Student: The target is C signal, with this sequence: MKLNKKVLLIGGTSGIGKALLERMLEDNKVEQIFATYHRRQPITNHPYTEDPDVKEPDTKATNAGTENTDTKDKVVWVTMDVTSEPSIKQAIDAIGNQAEHIDWIINAVGLLHNESHQPEKAVRQLDPDFFIENMRVNALPSLLIAKHIKPLLQARLKSSRPSETDPAIYATISARVGSISDNRLGGWYSYRMSKAALNMGMKTLAIEWQRSLKNICVAVMQPGTVDTPLSKPFQANVPDEKLFQPQQCADSLLTVLSQLTAEDTGCFVDWAGKPIDW

The starting minibinder is: MSFAERYAEFQREANALRRRSLAEVDAGRDPGDVLDEAAERLYDINWRVFGGDPDLLHLAADHAELLERQVAER

Predicted starting complex, target first:
């Protein structure tokens, strides 16, 4: 069995973040989850981002399957506004008062649209403030978190015998639409650029941390909702086994994360563990 | 609505858009204008059917590429 894990989950109340939380609550290898929330996060209709009007969950009400006695005690909720460095620092300081180290960090916060703007369909719709908002929410926070969390990752190295096959994980949810080489449709300038910036930032962090923080994997992840047959892009039907529910996507992502090694640091991979071109 | 039902709706609407777009080119509309409009319309379909899900945008890209090839063949 792998060692019990302490996880920091940024964005645990909606979308893929909520699905990841629910799955990890049922996993007996997960010892503790620090899950973040913020009352006014922007939303999408996608599994990893939903309603920004998020209330603090009732952790006493959960009965996650058959492990009734341990699921509600695993979660510590922490407020974090990912657009505020003081808020990030305060949240990480609070986590450090309760845990000596962190094994996995998963950032699931993202923004696609706001109340005033949908993703751009053409360059004529580009709005400078909406572009900057995408950068502030999607790209910069993962690096600000890295800036403050490093001591809790270093403490892991002091408290355990590191193994390249069981690294610390810093994963962030990106998107295939942030791949420059995979961009075929155009449009969505703010979102695509913010995810491409995230990809570059995380790759750069992986290179830096290879020198200064041993036995870690920095990964950029593409979630998925369907495994589309290659020969049927224009047909109306899809076999049922190709459709992902948010829980199945979360299971696939967690499986990939559990298989990453320190040599994989700086990867961009999908939910099946397949590399994605930058 | 189930995801399978949403997927079927997307494919039906995107196929109908592609057929209408080809007919407009055959009727003498500028192909560049038709292709630009179709790309925007595919985003509208993705938004309405999938809520703008970025993980499904490749479906729109596949339709746009097919349309571009079919326009080029004319």
């Amino acid at each position: 069995m792998k060692l019990n894990k302490k996880v920091l989950l940024i964005g645990g109340t909606s979308g893929i973040g909520k699905a990841l939380l629910e799955r990890m609550l049922e996993d007996n290898k997960v010892e503790q989850i620090f899950a973040t929330y913020h009352r006014r996060q922007p939303i999408t209709n996608h599994p990893y981002t939903e309603d920004p009007d998020v209330k603090e969950p009732d952790t006493k009400a959960t009965n996650a399957g058959t492990e009734n006695t341990d699921t509600k005690d695993k979660v510590v909720w922490v407020t974090m506004d990912v657009t505020s460095e003081p808020s990030i620092k305060q949240a990480i300081d609070a986590i450090g008062n309760q845990a000596e180290h962190i094994d996995w960090i998963i950032n699931a916060v993202g923004l696609l649209h706001n109340e005033s703007h949908q993703p751009e369909k053409a360059v004529r719709q580009l709005d400078p403030d909406f572009f900057i908002e995408n950068m502030r929410v999607n790209a910069l926070p993962s690096l600000l978190i890295a800036k403050h969390i490093k001591p809790l990752l270093q403490a892991r190295l002091k408290s355990s015998r590191p193994s390249e096959t069981d690294p610390a994980i810093y994963a962030t949810i990106s998107a295939r639409v942030g791949s420059i080489s995979d961009n075929r449709l155009g449009g969505w300038y703010s979102y695509r650029m913010s995810k491409a910036a995230l990809n570059m930032g995380m790759k750069t962090l992986a290179i830096e941390w290879q020198r200064s923080l041993k036995n870690i994997c920095v990964a950029v992840m593409q979630p998925g909702t369907v495994d589309t047959p290659l020969s049927k892009p224009f047909q109306a039907n899809v076999p049922d086994e190709k459709l992902f529910q948010p829980q199945q996507c979360a299971d696939s992502l967690l499986t990939v994360l559990s298989q990453l090694t320190a040599e994989d640091t700086g990867c961009f991979v999908d939910w099946a563990g397949k590399p994605i071109d930058w | 609505m189930s995801f399978a039902e949403r997927y079927a709706e997307f494919q039906r609407e995107a196929n109908a858009l592609r057929r209408r777009s080809l007919a407009e080119v055959d009727a003498g509309r500028d192909p560049g204008d038709v292709l630009d409009e179709a790309a925007e319309r595919l985003y509208d379909i993705n938004w309405r059917v999938f809520g703008g899900d970025p993980d499904l945008l490749h479906l729109a890209a596949d339709h746009a590429e097919l349309l571009e090839r079919q326009v080029a063949e004319r």

Tutor: All the structures and binding effects we discuss are computed, not measured.

Student: What does Y7Q+Q11R do? In the binder's first helix, Y7 rests against target A236 and V238, while Q11 hydrogen-bonds to the P233 backbone and touches F234 and Q235.

Tutor: The pair is predicted to be deleterious. Neither new residue keeps a steady contact, the binder shifts, and its H63 and L66 leave target F234. Flexible polar side chains probably suit this mostly nonpolar loop poorly. The starting design remains the incumbent.

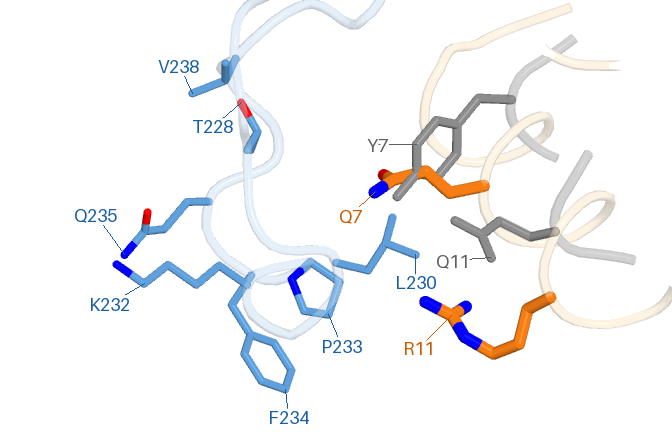
Y7Q+Q11R near target P233, F234 and V238, with old side chains gray, new ones orange and target residues blue. Here and below, any dashes link polar atoms that lie close in one sampled model; a bond that most other predictions lack is treated as absent in the text.

Student: And G51Y+D55M+D62H? Binder G51 is in a loop without steady contacts. In helix 3, D55 hydrogen-bonds to target Q222 beside P223 and G224, and D62 forms a salt bridge with R184.

Tutor: This variant is predicted to be deleterious and is dropped. Y51 finds no partner, M55 lies along target P223 to T225, and H62 hydrogen-bonds to the T228 backbone. These contacts may not repay the lost links to Q222 and R184.

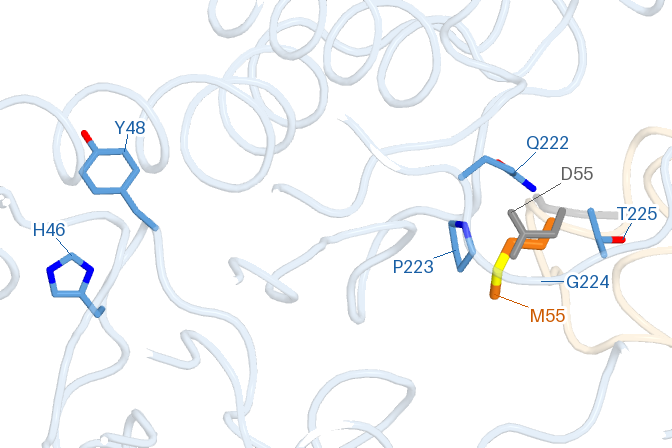
D55M beside target Q222, P223, G224 and T225.

Student: What about Y43R+D53N? Y43, in helix 2, nestles among target K121 and L185 to W188, hydrogen-bonding to R192 and the G186 backbone. Loop residue D53 only grazes target P47, W188 and T225.

Tutor: The prediction is deleterious, and the binder's placement is too uncertain to read contacts. I suspect R43, which replaces an aromatic ring with a positive charge near target K121 and R192, but N53 could contribute. The incumbent stays.

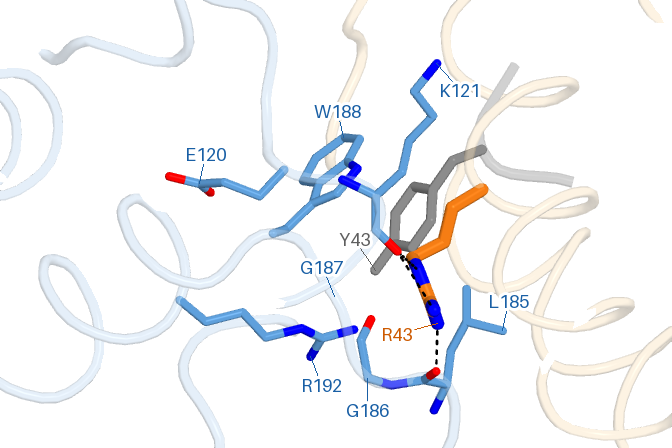
Y43R among target K121, L185, W188 and R192.

Student: How does H63N+E65D fare? In helix 3, H63 leans on target F234 and E65 pairs with R184.

Tutor: It is predicted to be neutral and is not kept. N63 just brushes target P233, while D65 preserves the salt bridge. The shorter acid apparently suffices, and the histidine's contact seems dispensable.

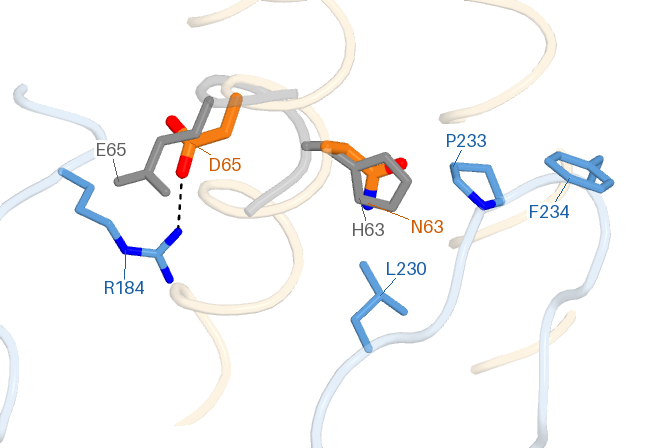
H63N+E65D near target R184, P233 and F234.

Student: What happens with Y43R+N46R? Y43 has those contacts around target K121 and W188, and binder N46, a turn further along, skims W188.

Tutor: That is predicted to be strongly deleterious, so the incumbent holds. No reliable binding arrangement emerges. Both variants containing R43 share this problem, which suggests that the positively charged surroundings disfavor arginine, although neither tests it alone.

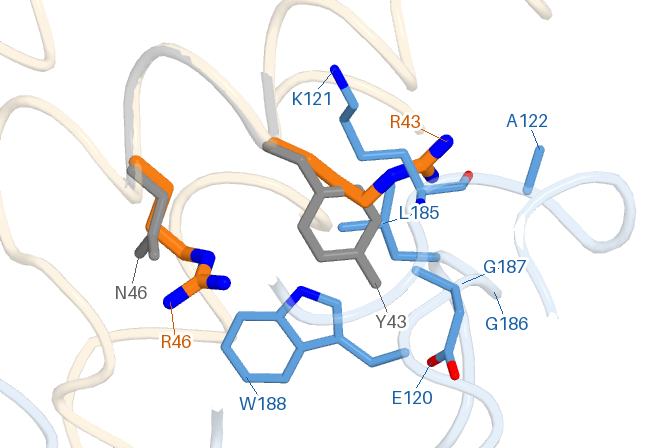
Y43R+N46R laid onto the earlier design's pose, near target K121, L185 and W188.

Student: And E40Q+W47K, also in helix 2? E40 touches target K121 and forms a salt bridge with R124. W47 lies against H113, Q118 and P119.

Tutor: A strongly deleterious effect is predicted, and the variant is discarded. The model cannot settle where the binder sits. Removing an acid and trading a broad ring for lysine plausibly costs both electrostatic attraction and packing, in unknown shares.

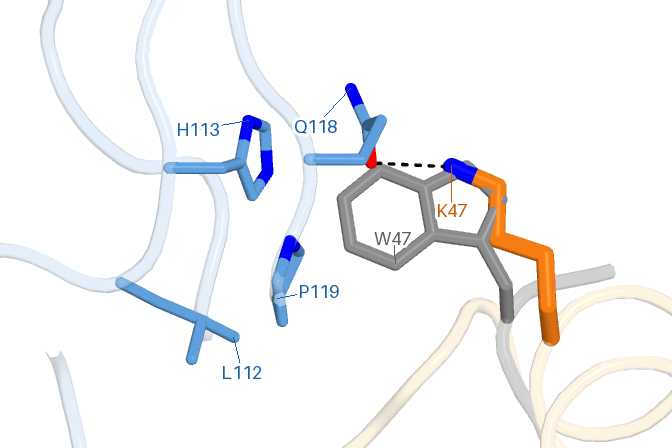
W47K beside target L112, H113, Q118 and P119.

Student: What of Q11I+L56Q+L59Y? Q11 has its hydrogen bond to target P233. In helix 3, L56 contacts V226 and L59 grazes T228.

Tutor: Together they are predicted to be deleterious, leaving the incumbent unchanged. I11 and Y59 make only glancing contacts, and Q56 makes no steady one. Isoleucine's side chain cannot hydrogen-bond, and glutamine is a poor match for valine, so the variant likely surrenders more than it gains.

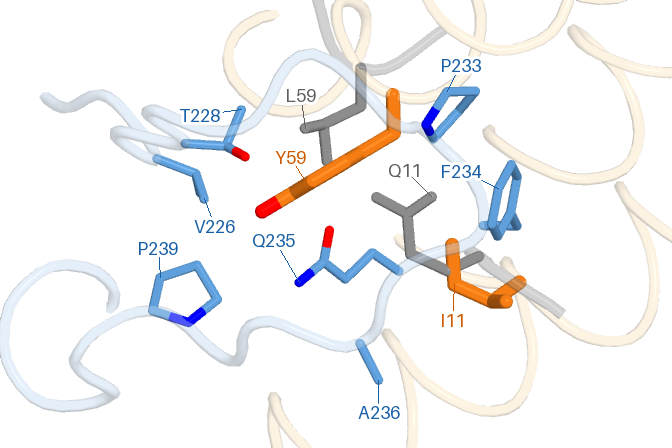
Q11I+L59Y near target V226, T228, P233 and F234.

Student: How about Y43F+D55N? Y43 hydrogen-bonds to target G186 and R192 while its ring packs nearby, and D55 hydrogen-bonds to Q222.

Tutor: This pair is predicted to be beneficial and becomes the incumbent. F43 loses both hydrogen bonds but stays against target K121, L185, G187 and W188, suggesting that the ring matters more than the hydroxyl. N55 retains the Q222 bond without a charge, which may make it easier to bury. Binder F3 and Y7 also reach target P239. Neither edit can take sole credit.

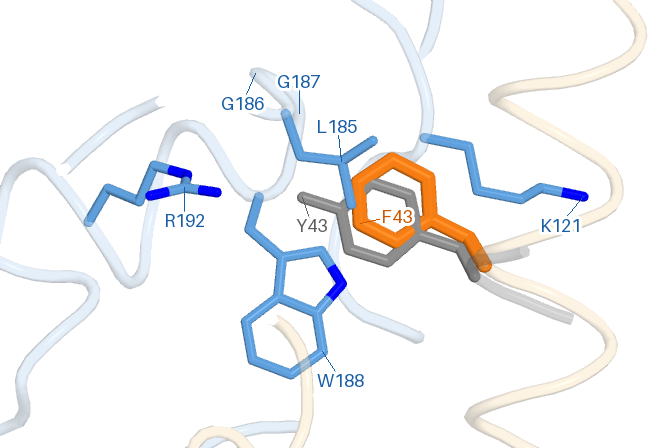
Y43F among target K121, L185, G186, W188 and R192.

Student: What does S2L+F50L do? S2, at the binder's N-terminus, brushes target E241, and F50, in helix 2, has no steady partner.

Tutor: It comes out neutral in the prediction and is not adopted. Neither leucine holds a contact with the target, which fits both positions being peripheral.

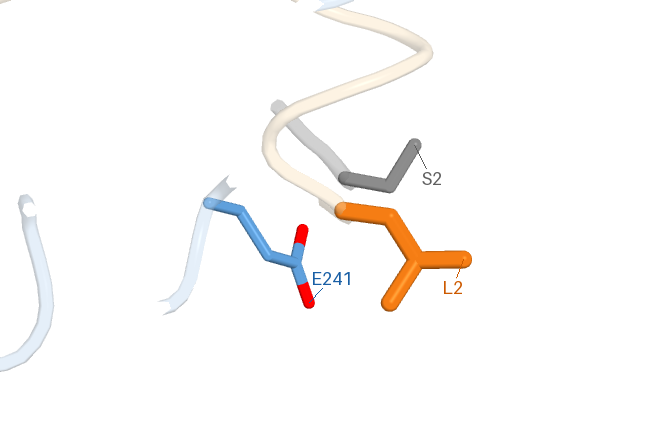
S2L near target E241.

Student: And S2L+N46H? The old residues lightly touch target E241 and W188, respectively.

Tutor: The combination is predicted to be beneficial, and both edits are carried forward. L2 still only skims E241, but binder H46 settles against W188, and binder N55 gains a hydrogen bond to the target G224 backbone. Histidine offers the tryptophan a flat ring to pack against. Since S2L also appears in a neutral variant, N46H is the likelier contributor.

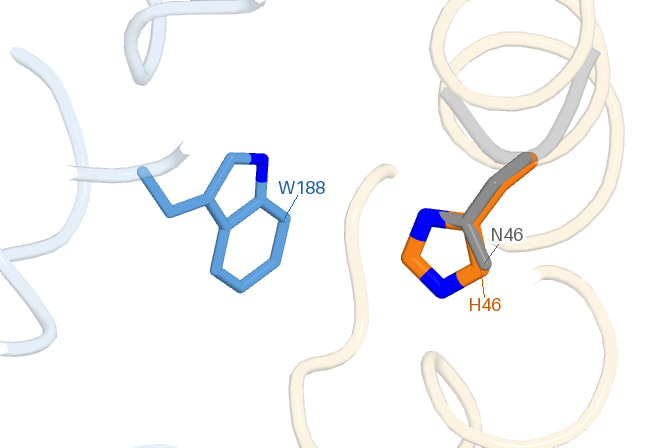
N46H beside target W188.

Student: What about F3M+D44E+R69E? F3, in helix 1, contacts target V226, P239, E241 and F244. D44, in helix 2, pairs with K121, while R69, in helix 3, has no steady contact.

Tutor: These are predicted to be neutral, so the incumbent stays. M3 retains target F244 and a backbone hydrogen bond to E241, E44 keeps the salt bridge, and E69 remains unengaged. Conserving nonpolar character at 3 and negative charge at 44 may be enough.

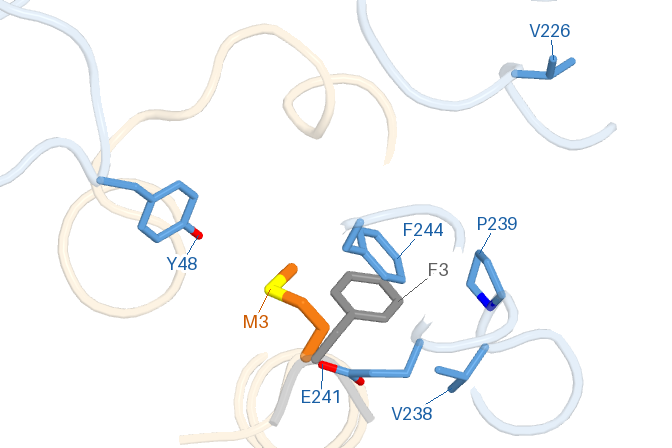
F3M near target V226, P239, E241 and F244.

Student: How does D62N+H63M compare? D62 has its salt bridge with target R184, and H63 now lacks a steady partner.

Tutor: Here too the predicted effect is neutral, and the edits are set aside. N62 hydrogen-bonds to R184, while M63 stays uninvolved. An amide seems an adequate substitute, perhaps because binder E65 still supplies a nearby negative charge.

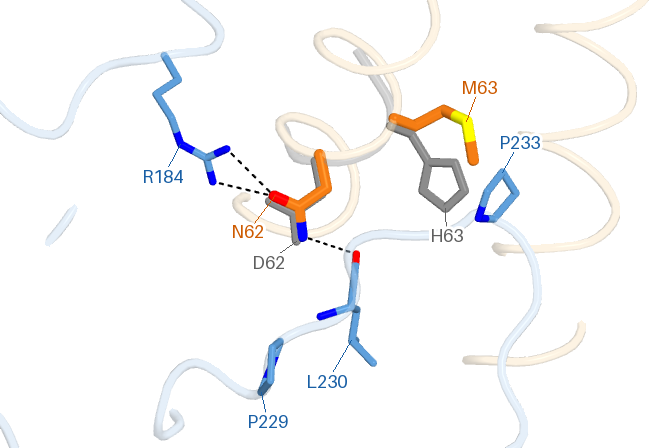
D62N+H63M near target R184, P229, L230 and P233.

Student: And A39V+F50L+H58Y? A39 and F50, in helix 2, make no steady contacts. H58, in helix 3, hydrogen-bonds to the backbone of target V226.

Tutor: This variant is predicted to be beneficial and takes over as the incumbent. Y58 packs against V226 in place of the hydrogen bond, V39 and L50 graze target L185 and Y48, and binder A61 gains contact with L185. Better nonpolar coverage is a plausible explanation, but no edit is isolated.

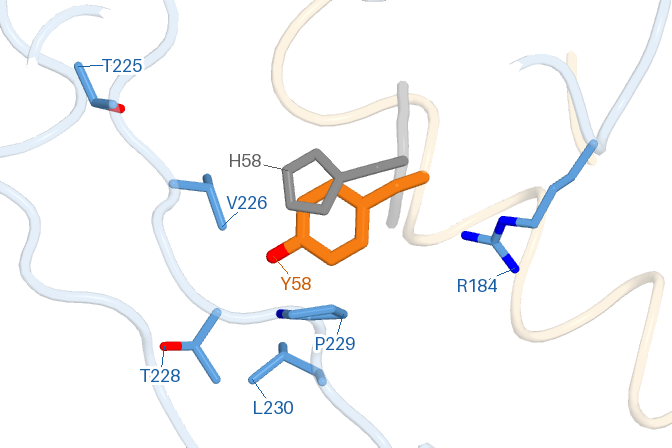
H58Y beside target T225, V226 and T228.

Student: What happens with Q11M+F43H+N55D? Q11 touches target P233, F43 sits among K121, L185, G187 and W188, and N55 hydrogen-bonds to Q222 and contacts G224.

Tutor: It is predicted to be strongly deleterious and is not kept. M11 still touches P233. H43 hydrogen-bonds to W188 but no longer packs against it or G187, and D55 keeps Q222 but loses G224. Binder F3 and L56 leave target F244, and Y58 leaves V226. A smaller, more polar ring and a restored charge may together loosen the fit.

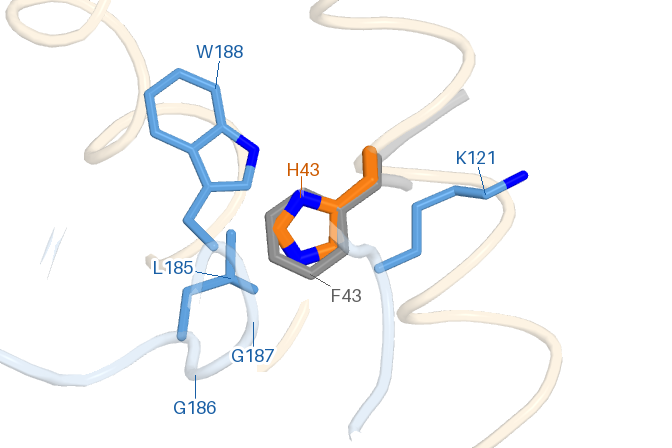
F43H among target K121, L185, G187 and W188.

Student: Which design is best overall?

Tutor: The incumbent, carrying S2L+A39V+Y43F+N46H+F50L+D55N+H58Y. It is predicted to bind far better than the start, with a confidently modelled interface. Its sequence is: MLFAERYAEFQREANALRRRSLAEVDAGRDPGDVLDEAVERLFDIHWRVLGGDPNLLYLAADHAELLERQVAER

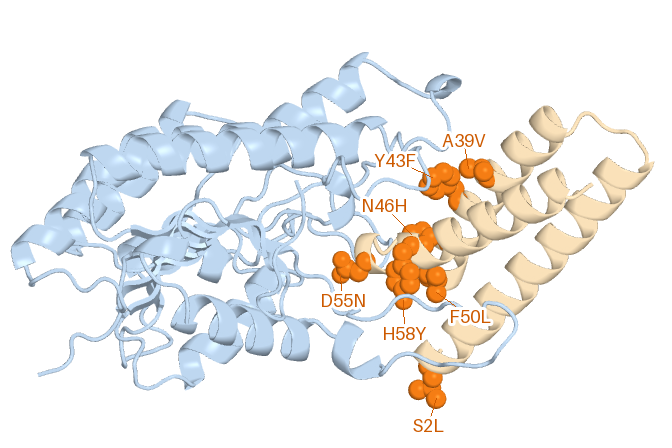
The final complex, with the target pale blue, the binder pale orange and side chains that differ from the start as orange spheres.

Student: So what does this target want from a binder?

Tutor: The predictions favor a largely nonpolar cluster around target L185 and W188, made from binder F43, H46, P54 and L57, with W47 alongside against target H113 and P119. They also favor nonpolar or aromatic side chains at binder 3, 7, 56 and 58, covering target V226, V238, P239 and F244.

Polar partners complete the modelled interface: an uncharged amide at binder 55 for target Q222, and acids at 40, 44 and 65 for R124, K121 and R184. Binder 62 accepts an acid or an amide, while 2, 50, 63 and 69 appear tolerant.

Because the edits come in groups, the cautions are inferences. The predictions disfavor arginine or histidine at binder 43, added positive charge facing the target's K121 region, and flexible polar replacements for binder Y7, W47 or L56.